Student: The target is arsenate reductase, an enzyme that converts arsenate to arsenite, and the binder is a nanobody.

Target: MNSPGDTMKTPPHVLFVCVKNGGKSQMAAGLMNNIAGDSVDVASGGTKPGTSLNQLSVDSLAELGIDISEGSPKPVTPADLEAADVVVTLGREAKVHAPDGTRLETWDTDEPSERGIDGIERMRLVRDDISERVKDLLSRLQS

Starting nanobody: DVQLVESGGGLVQPGGSLRLSCAASESISSVYLIAWYRQGPGEQRELVAVIRKDEKAFYADSVKGRFTISRDNAKNMVYLLMSNLRPEDTAVYYCNRSRNAPWGQGTQVTVSS

The two are predicted to dock like this:
Amino acid sequence: MNSPGDTMKTPPHVLFVCVKNGGKSQMAAGLMNNIAGDSVDVASGGTKPGTSLNQLSVDSLAELGIDISEGSPKPVTPADLEAADVVVTLGREAKVHAPDGTRLETWDTDEPSERGIDGIERMRLVRDDISERVKDLLSRLQS
Amino acid sequence: DVQLVESGGGLVQPGGSLRLSCAASESISSVYLIAWYRQGPGEQRELVAVIRKDEKAFYADSVKGRFTISRDNAKNMVYLLMSNLRPEDTAVYYCNRSRNAPWGQGTQVTVSS
Repeated sequence: MNSPGDTMKTPPHVLFVCVKNGGKSQMAAGLMNNIAGDSVDVASGGTKPGTSLNQLSVDSLAELGIDISEGSPKPVTPADLEAADVVVTLGREAKVHAPDGTRLETWDTDEPSERGIDGIERMRLVRDDISERVKDLLSRLQS
Repeated sequence: DVQLVESGGGLVQPGGSLRLSCAASESISSVYLIAWYRQGPGEQRELVAVIRKDEKAFYADSVKGRFTISRDNAKNMVYLLMSNLRPEDTAVYYCNRSRNAPWGQGTQVTVSS
């Protein structure tokens, strides 16, 4: 039972944004939800959302027991940005206008295709890079 | 929602085999994935194996080639067949839909000479 002096805080709200919201931002949200559960409120969106999830992203998270298969790409809305305590863009192409008081971070995530790595191997490396960044952000939110 | 109950654990010699069962309270035919996890003494719970509803399976490196996960939708069961068991496989084993879903009691596997 929480006392008045230990006010129960609402979970921080984290919004992950990429261009299409079919891959990286969906993976980041899935990874954060898996690690933190009810300790955070997590959402994702796209600046130019696609029509479907990236199947390699879905497959790579399934390898970790994380199910994002029922998600779908959706646009980032002004309401999403207003609700967020932290907005994270994945990649340099996704640009958003963060409201006053909202923390904005840009993650320049690894791109293994630049060194000839493709397919599921590429996606595993992207996933693992995002996973480490998610853990780091969680540690900063919980300190 | 779906309750999952683990069974089939026990004491086994190194090199032995054991089949764990995960019984679901409701149909699992539409459940996208179910996974086995394990937790050794003083350790964090770790993912062991995953099975998708299309029956594609994934394994932790430490168990690959030795463990086989399967599902029987008609019986609402998921199985973990463990072969060539080692002392480091000693743990309580759990099945679950996700890390954040309620955990069952688990089933103890002890591999000892």

Where on the enzyme is the site?

Tutor: It takes in the target's helical residues N33, N34, Q55, V58, D59, A62, E63 and L64, along with loop residues G37, G65, I66, D67 and S69. Numbering runs sequentially along each chain and follows no antibody scheme. All structures here are models, and every verdict on binding is a prediction drawn from them, with nothing measured.

Student: Each variant is built on the current lead and compared with it, beginning with the starting nanobody. If we introduce F58L, should we expect the binder to improve?

Tutor: No, expect a steep decline. The binder's F58, in CDR2, rests against the target's A62 and E63. With leucine there, the model finds no convincing placement for the nanobody. Leucine is hydrophobic too, so the broad, flat shape of the ring may be what counts.

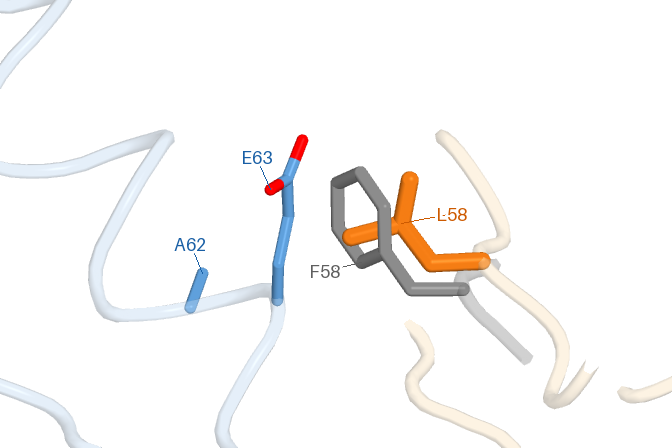
F58L beside the target's A62 and E63, with the old side chain in gray, the new one in orange and target residues in blue. The close-ups each come from a single predicted structure, whose polar contacts are dashed; the text goes by what most predictions agree on, which may be fewer bonds.

Student: Does the I34L variant hold on to the target more tightly?

Tutor: Seemingly not; its predicted grip stays similar. Neither side chain at this CDR1 position makes steady contact with the target. The binder's L33 gains a contact with the target's I66, and its V50 settles against G65, but these bring no clear benefit and the substitution is not kept.

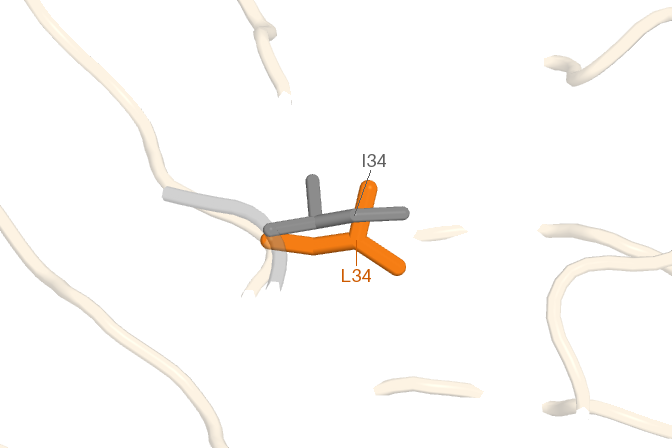
I34L, with no target residue near enough to be drawn.

Student: Is L33Q favourable or unfavourable for binding?

Tutor: Strongly unfavourable, by prediction. The binder's L33, in CDR1, lies against the target's A62, G65 and D67, and with glutamine no reliable complex emerges. Alanine and glycine offer a shallow surface that leucine can cover, whereas a polar amide might be buried there without good hydrogen-bond partners.

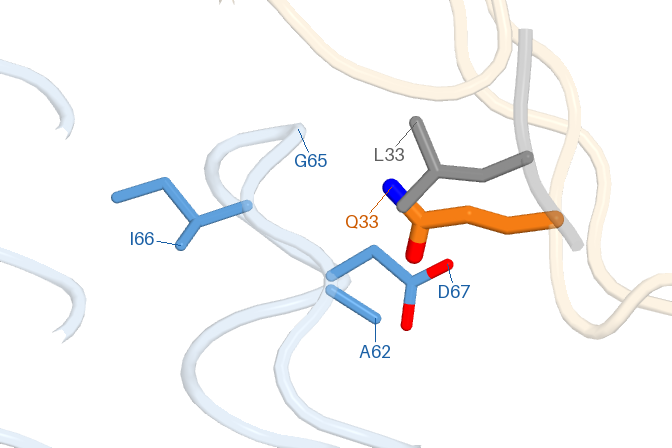
L33Q with the target's A62, G65, I66 and D67.

Student: Briefly, what about R52Y and binding?

Tutor: It is predicted to impair it severely. The binder's R52, in CDR2, forms a salt bridge with the target's D59, and the tyrosine variant has no dependable binding position. The substitution both removes a charge and adds a rigid ring, so this variant alone cannot tell us which matters.

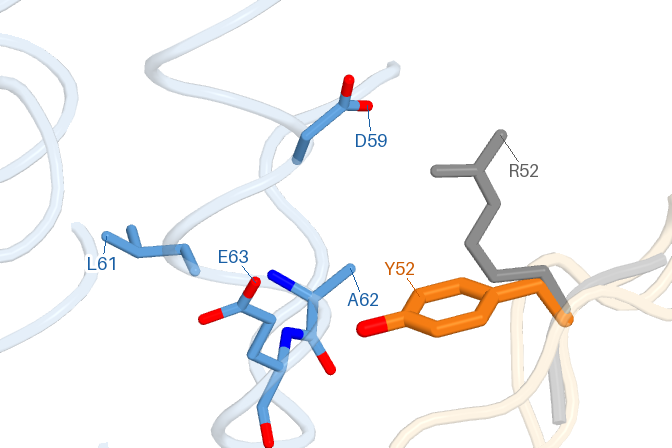
R52Y laid onto the earlier design's pose, near the target's D59, L61, A62 and E63.

Student: What would L33F do to complex formation?

Tutor: Complex formation is predicted to be heavily disfavoured. Leucine's fit against the target's A62, G65 and D67 gives way to an uncertain arrangement. Since both glutamine and phenylalanine fare badly, the position probably needs leucine's size and shape as well as its nonpolar character.

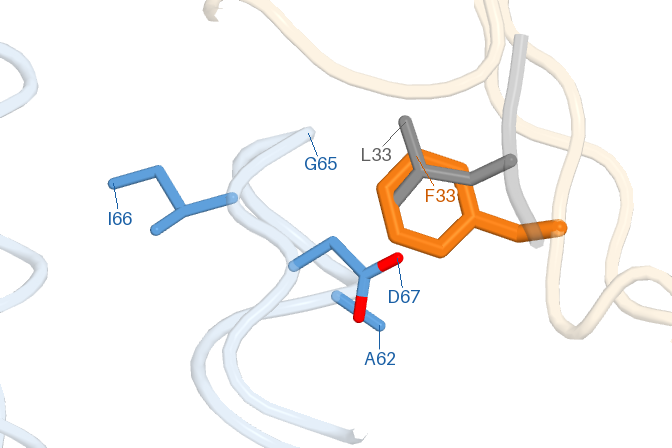
L33F with the target's A62, G65, I66 and D67.

Student: Relative to the current lead, would Y32H+V50W be expected to raise or lower binding?

Tutor: Lower it, most likely, and by a lot. In the lead, Y32 of CDR1 leans on the target's D67 and S69, while V50 of CDR2 only grazes A62, E63 and G65. The variant cannot be placed with confidence. Histidine may cover too little, or tryptophan may crowd the interface; the two effects cannot be separated here.

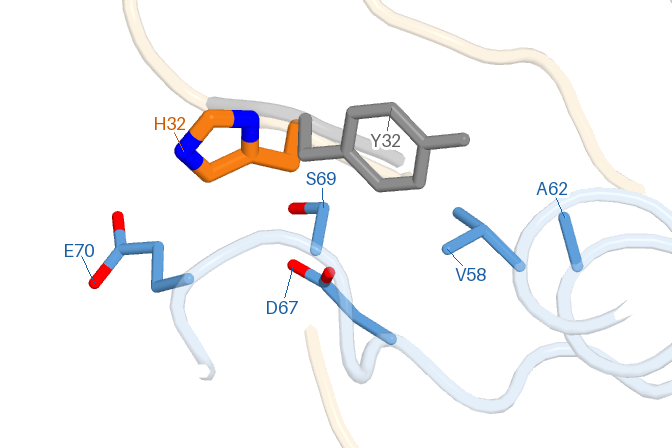
Y32H laid onto the earlier design's pose, near the target's V58, A62, D67 and S69.

Student: If we introduce F58I, should we expect an improvement?

Tutor: No, expect a decline. Isoleucine keeps the contact with the target's E63 but loses A62, while the binder's framework residue L47 picks up G65. This again suggests that a smaller aliphatic side chain cannot stand in for the ring. The contacts don't explain why isoleucine is tolerated better than leucine.

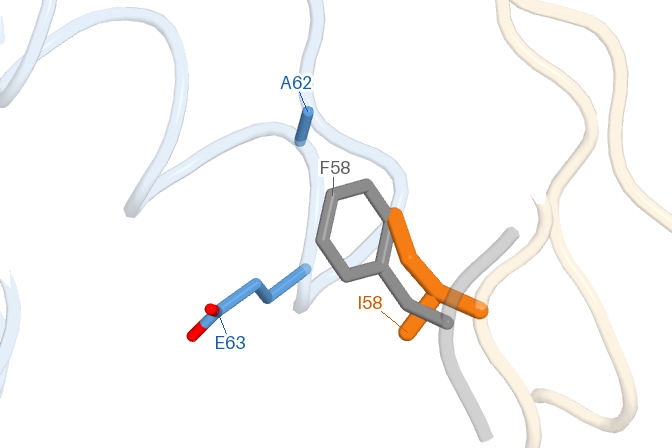
F58I beside the target's A62 and E63.

Student: Does N100G give a tighter hold?

Tutor: Seemingly not; the modelled grip loosens. The binder's N100, in CDR3, hydrogen-bonds to the backbone of the target's N33, and glycine makes no lasting contact. Losing that bond is the likely cost, though glycine may also make the loop floppier.

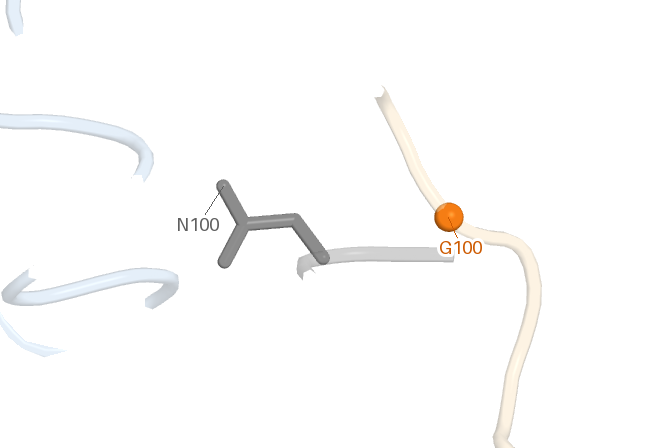
N100G with the old binder laid onto the new pose and no target residue close enough to show.

Student: Does Y32I count as favourable or unfavourable?

Tutor: Very unfavourable, the prediction says. Tyrosine packs against the target's D67 and S69, but isoleucine leaves the nanobody without a well-defined position. A short, branched side chain probably cannot span the same surface, and it has no polar group to suit those neighbours.

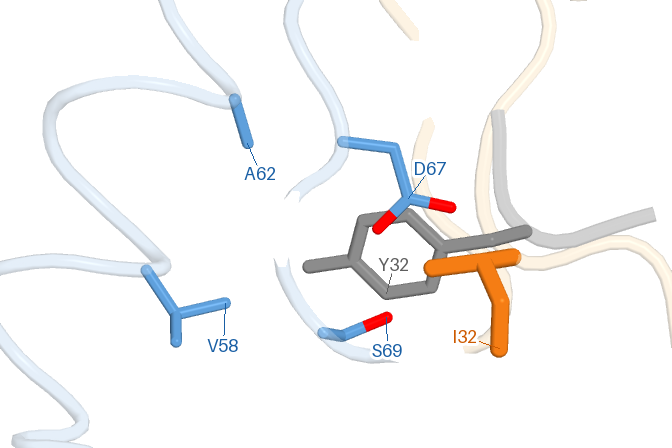
Y32I with the target's V58, A62, D67 and S69.

Student: In brief, how does L33F+F58L affect binding?

Tutor: It is expected to impair it badly. The binder's L33 and F58 both touch the target's A62 in the lead, and exchanging their side chains yields no trustworthy complex. Each substitution is already very damaging alone, and moving the ring from one position to the other offers no rescue.

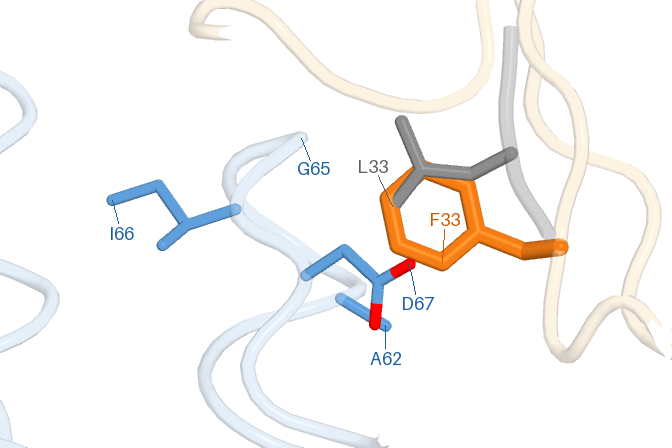
The L33F substitution of this pair, with the target's A62, G65, I66 and D67.

Student: What is the outlook for complex formation with L33W+N100P?

Tutor: It is predicted to be strongly disfavoured. The variant replaces both the leucine over the target's A62, G65 and D67 and the asparagine bonded to the target's N33, and no credible placement results. Tryptophan may be too bulky, and proline cannot donate a hydrogen bond. Either or both could be responsible.

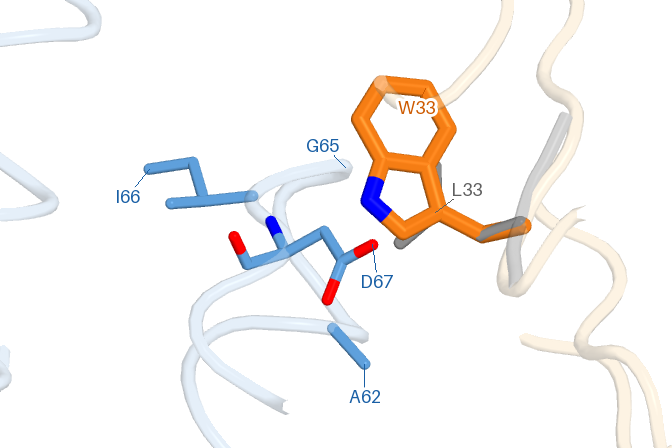
L33W laid onto the earlier design's pose, near the target's A62, G65, I66 and D67.

Student: Would Y32M be expected to raise or lower binding against the current lead?

Tutor: Lower it sharply, most likely. With methionine replacing the tyrosine beside the target's D67 and S69, the model cannot settle on a complex. Methionine is longer and more flexible than isoleucine yet also does very poorly, which points to a need for tyrosine's ring, its hydroxyl or both.

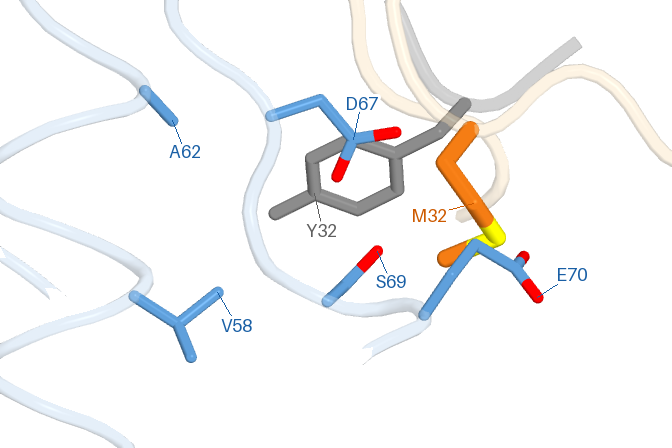
Y32M with the target's V58, A62, D67, S69 and E70.

Student: If we introduce R52L, should the binder improve?

Tutor: Yes, improvement is expected, and this variant becomes the current lead. The salt bridge to the target's D59 disappears, and leucine packs against A62 instead. An exposed salt bridge can be worth little because water competes for both charges, so a snug nonpolar contact may be worth more. In hindsight, the trouble with R52Y probably lies in the ring's bulk or shape, since the charge is dispensable here.

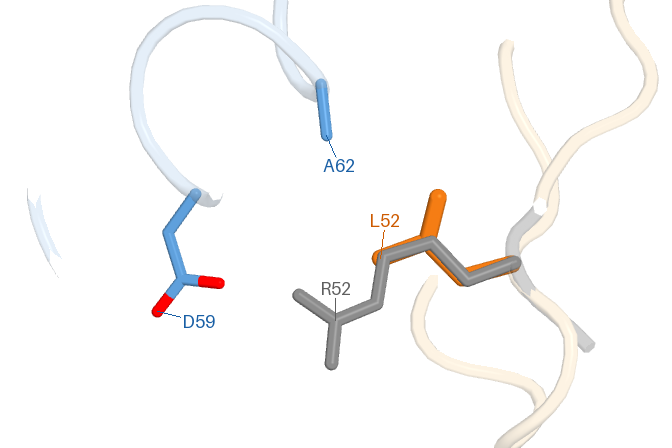
R52L beside the target's D59 and A62.

Student: Does adding K56R tighten the hold on the target?

Tutor: Seemingly yes; the predicted grip strengthens, and the new lead carries R52L+K56R. Lysine at this CDR2 position has no steady contact, whereas arginine forms a salt bridge with the target's D59. Both are positive, so arginine's longer reach and its ability to donate several hydrogen bonds probably make the difference. D59 has a partner again, while the binder's L52 remains in place.

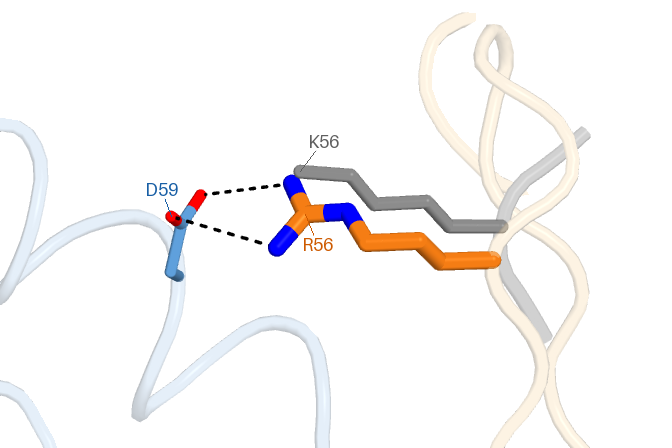
K56R beside the target's D59.

Student: Is E55G+R99V favourable or unfavourable?

Tutor: Favourable, by prediction, and both substitutions join the lead. The binder's position 55, in CDR2, has no steady contact before or after. At position 99, in CDR3, valine packs against the target's N34, as arginine does in the previous lead. The contacts therefore don't explain the gain. Removing a negative charge near an acidic surface could help, as could a more compact side chain at 99, but neither substitution is tested alone.

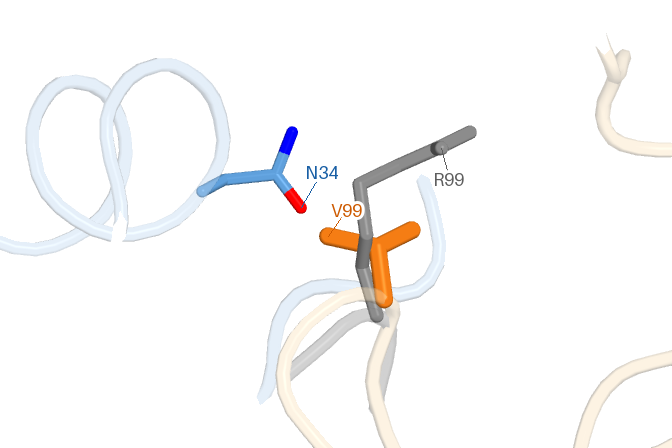
The R99V substitution of this pair, beside the target's N34.

Student: And briefly, V50M+F58V and binding?

Tutor: It is predicted to impair it greatly, so the lead stands. In that lead, the binder's V50 just brushes the target's A62, E63 and G65, and its F58 rests on E63. The variant has no convincing bound arrangement. Losing the ring fits the earlier declines at position 58, although methionine could also crowd the space at 50.

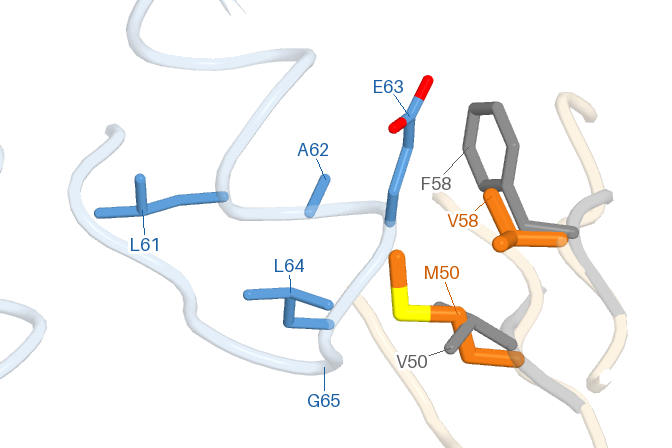
V50M+F58V laid onto the earlier design's pose, near the target's L61, A62, E63, L64 and G65.

Student: Which design is best overall?

Tutor: The one carrying R52L+E55G+K56R+R99V. It is predicted to bind far better than the starting nanobody, and its interface is modelled with confidence.

Final nanobody: DVQLVESGGGLVQPGGSLRLSCAASESISSVYLIAWYRQGPGEQRELVAVILKDGRAFYADSVKGRFTISRDNAKNMVYLLMSNLRPEDTAVYYCNRSVNAPWGQGTQVTVSS

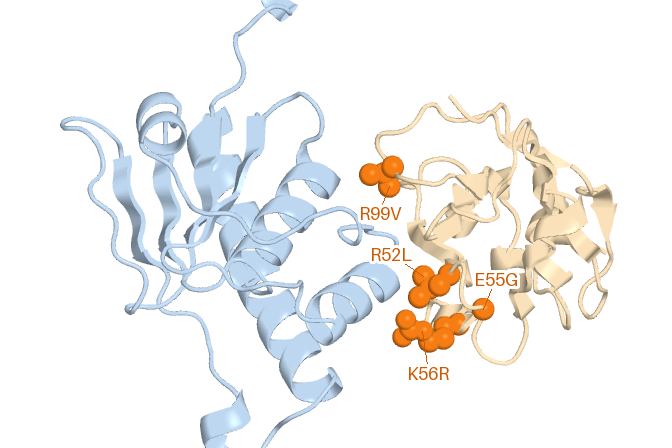
The whole final complex, with the target in pale blue, the binder in pale orange and the side chains that differ from the start as orange spheres.

Student: So what does this target want from a binder?

Tutor: The predictions favour close, shape-matched packing around the target's A62. On the binder, that means tyrosine at 32, now covering V58, A62, D67 and S69; leucine at 33, over A62, G65 and D67; and another leucine at 52, against A62. Phenylalanine at 58 lies on the target's E63, and framework L47 meets L64, though that leucine is never varied.

For polar contacts, they favour arginine at 56 to pair with the target's D59, and asparagine at 100 to bond with the backbone of the target's N33. Valine at 99, against the target's N34, and glycine at 55 are supported only as a pair.

They argue against aliphatic replacements for the rings at 32 and 58, glutamine or an aromatic at 33, tyrosine at 52 and glycine at 100. Larger residues at 50 also look risky, although that evidence comes only from variants with a second substitution.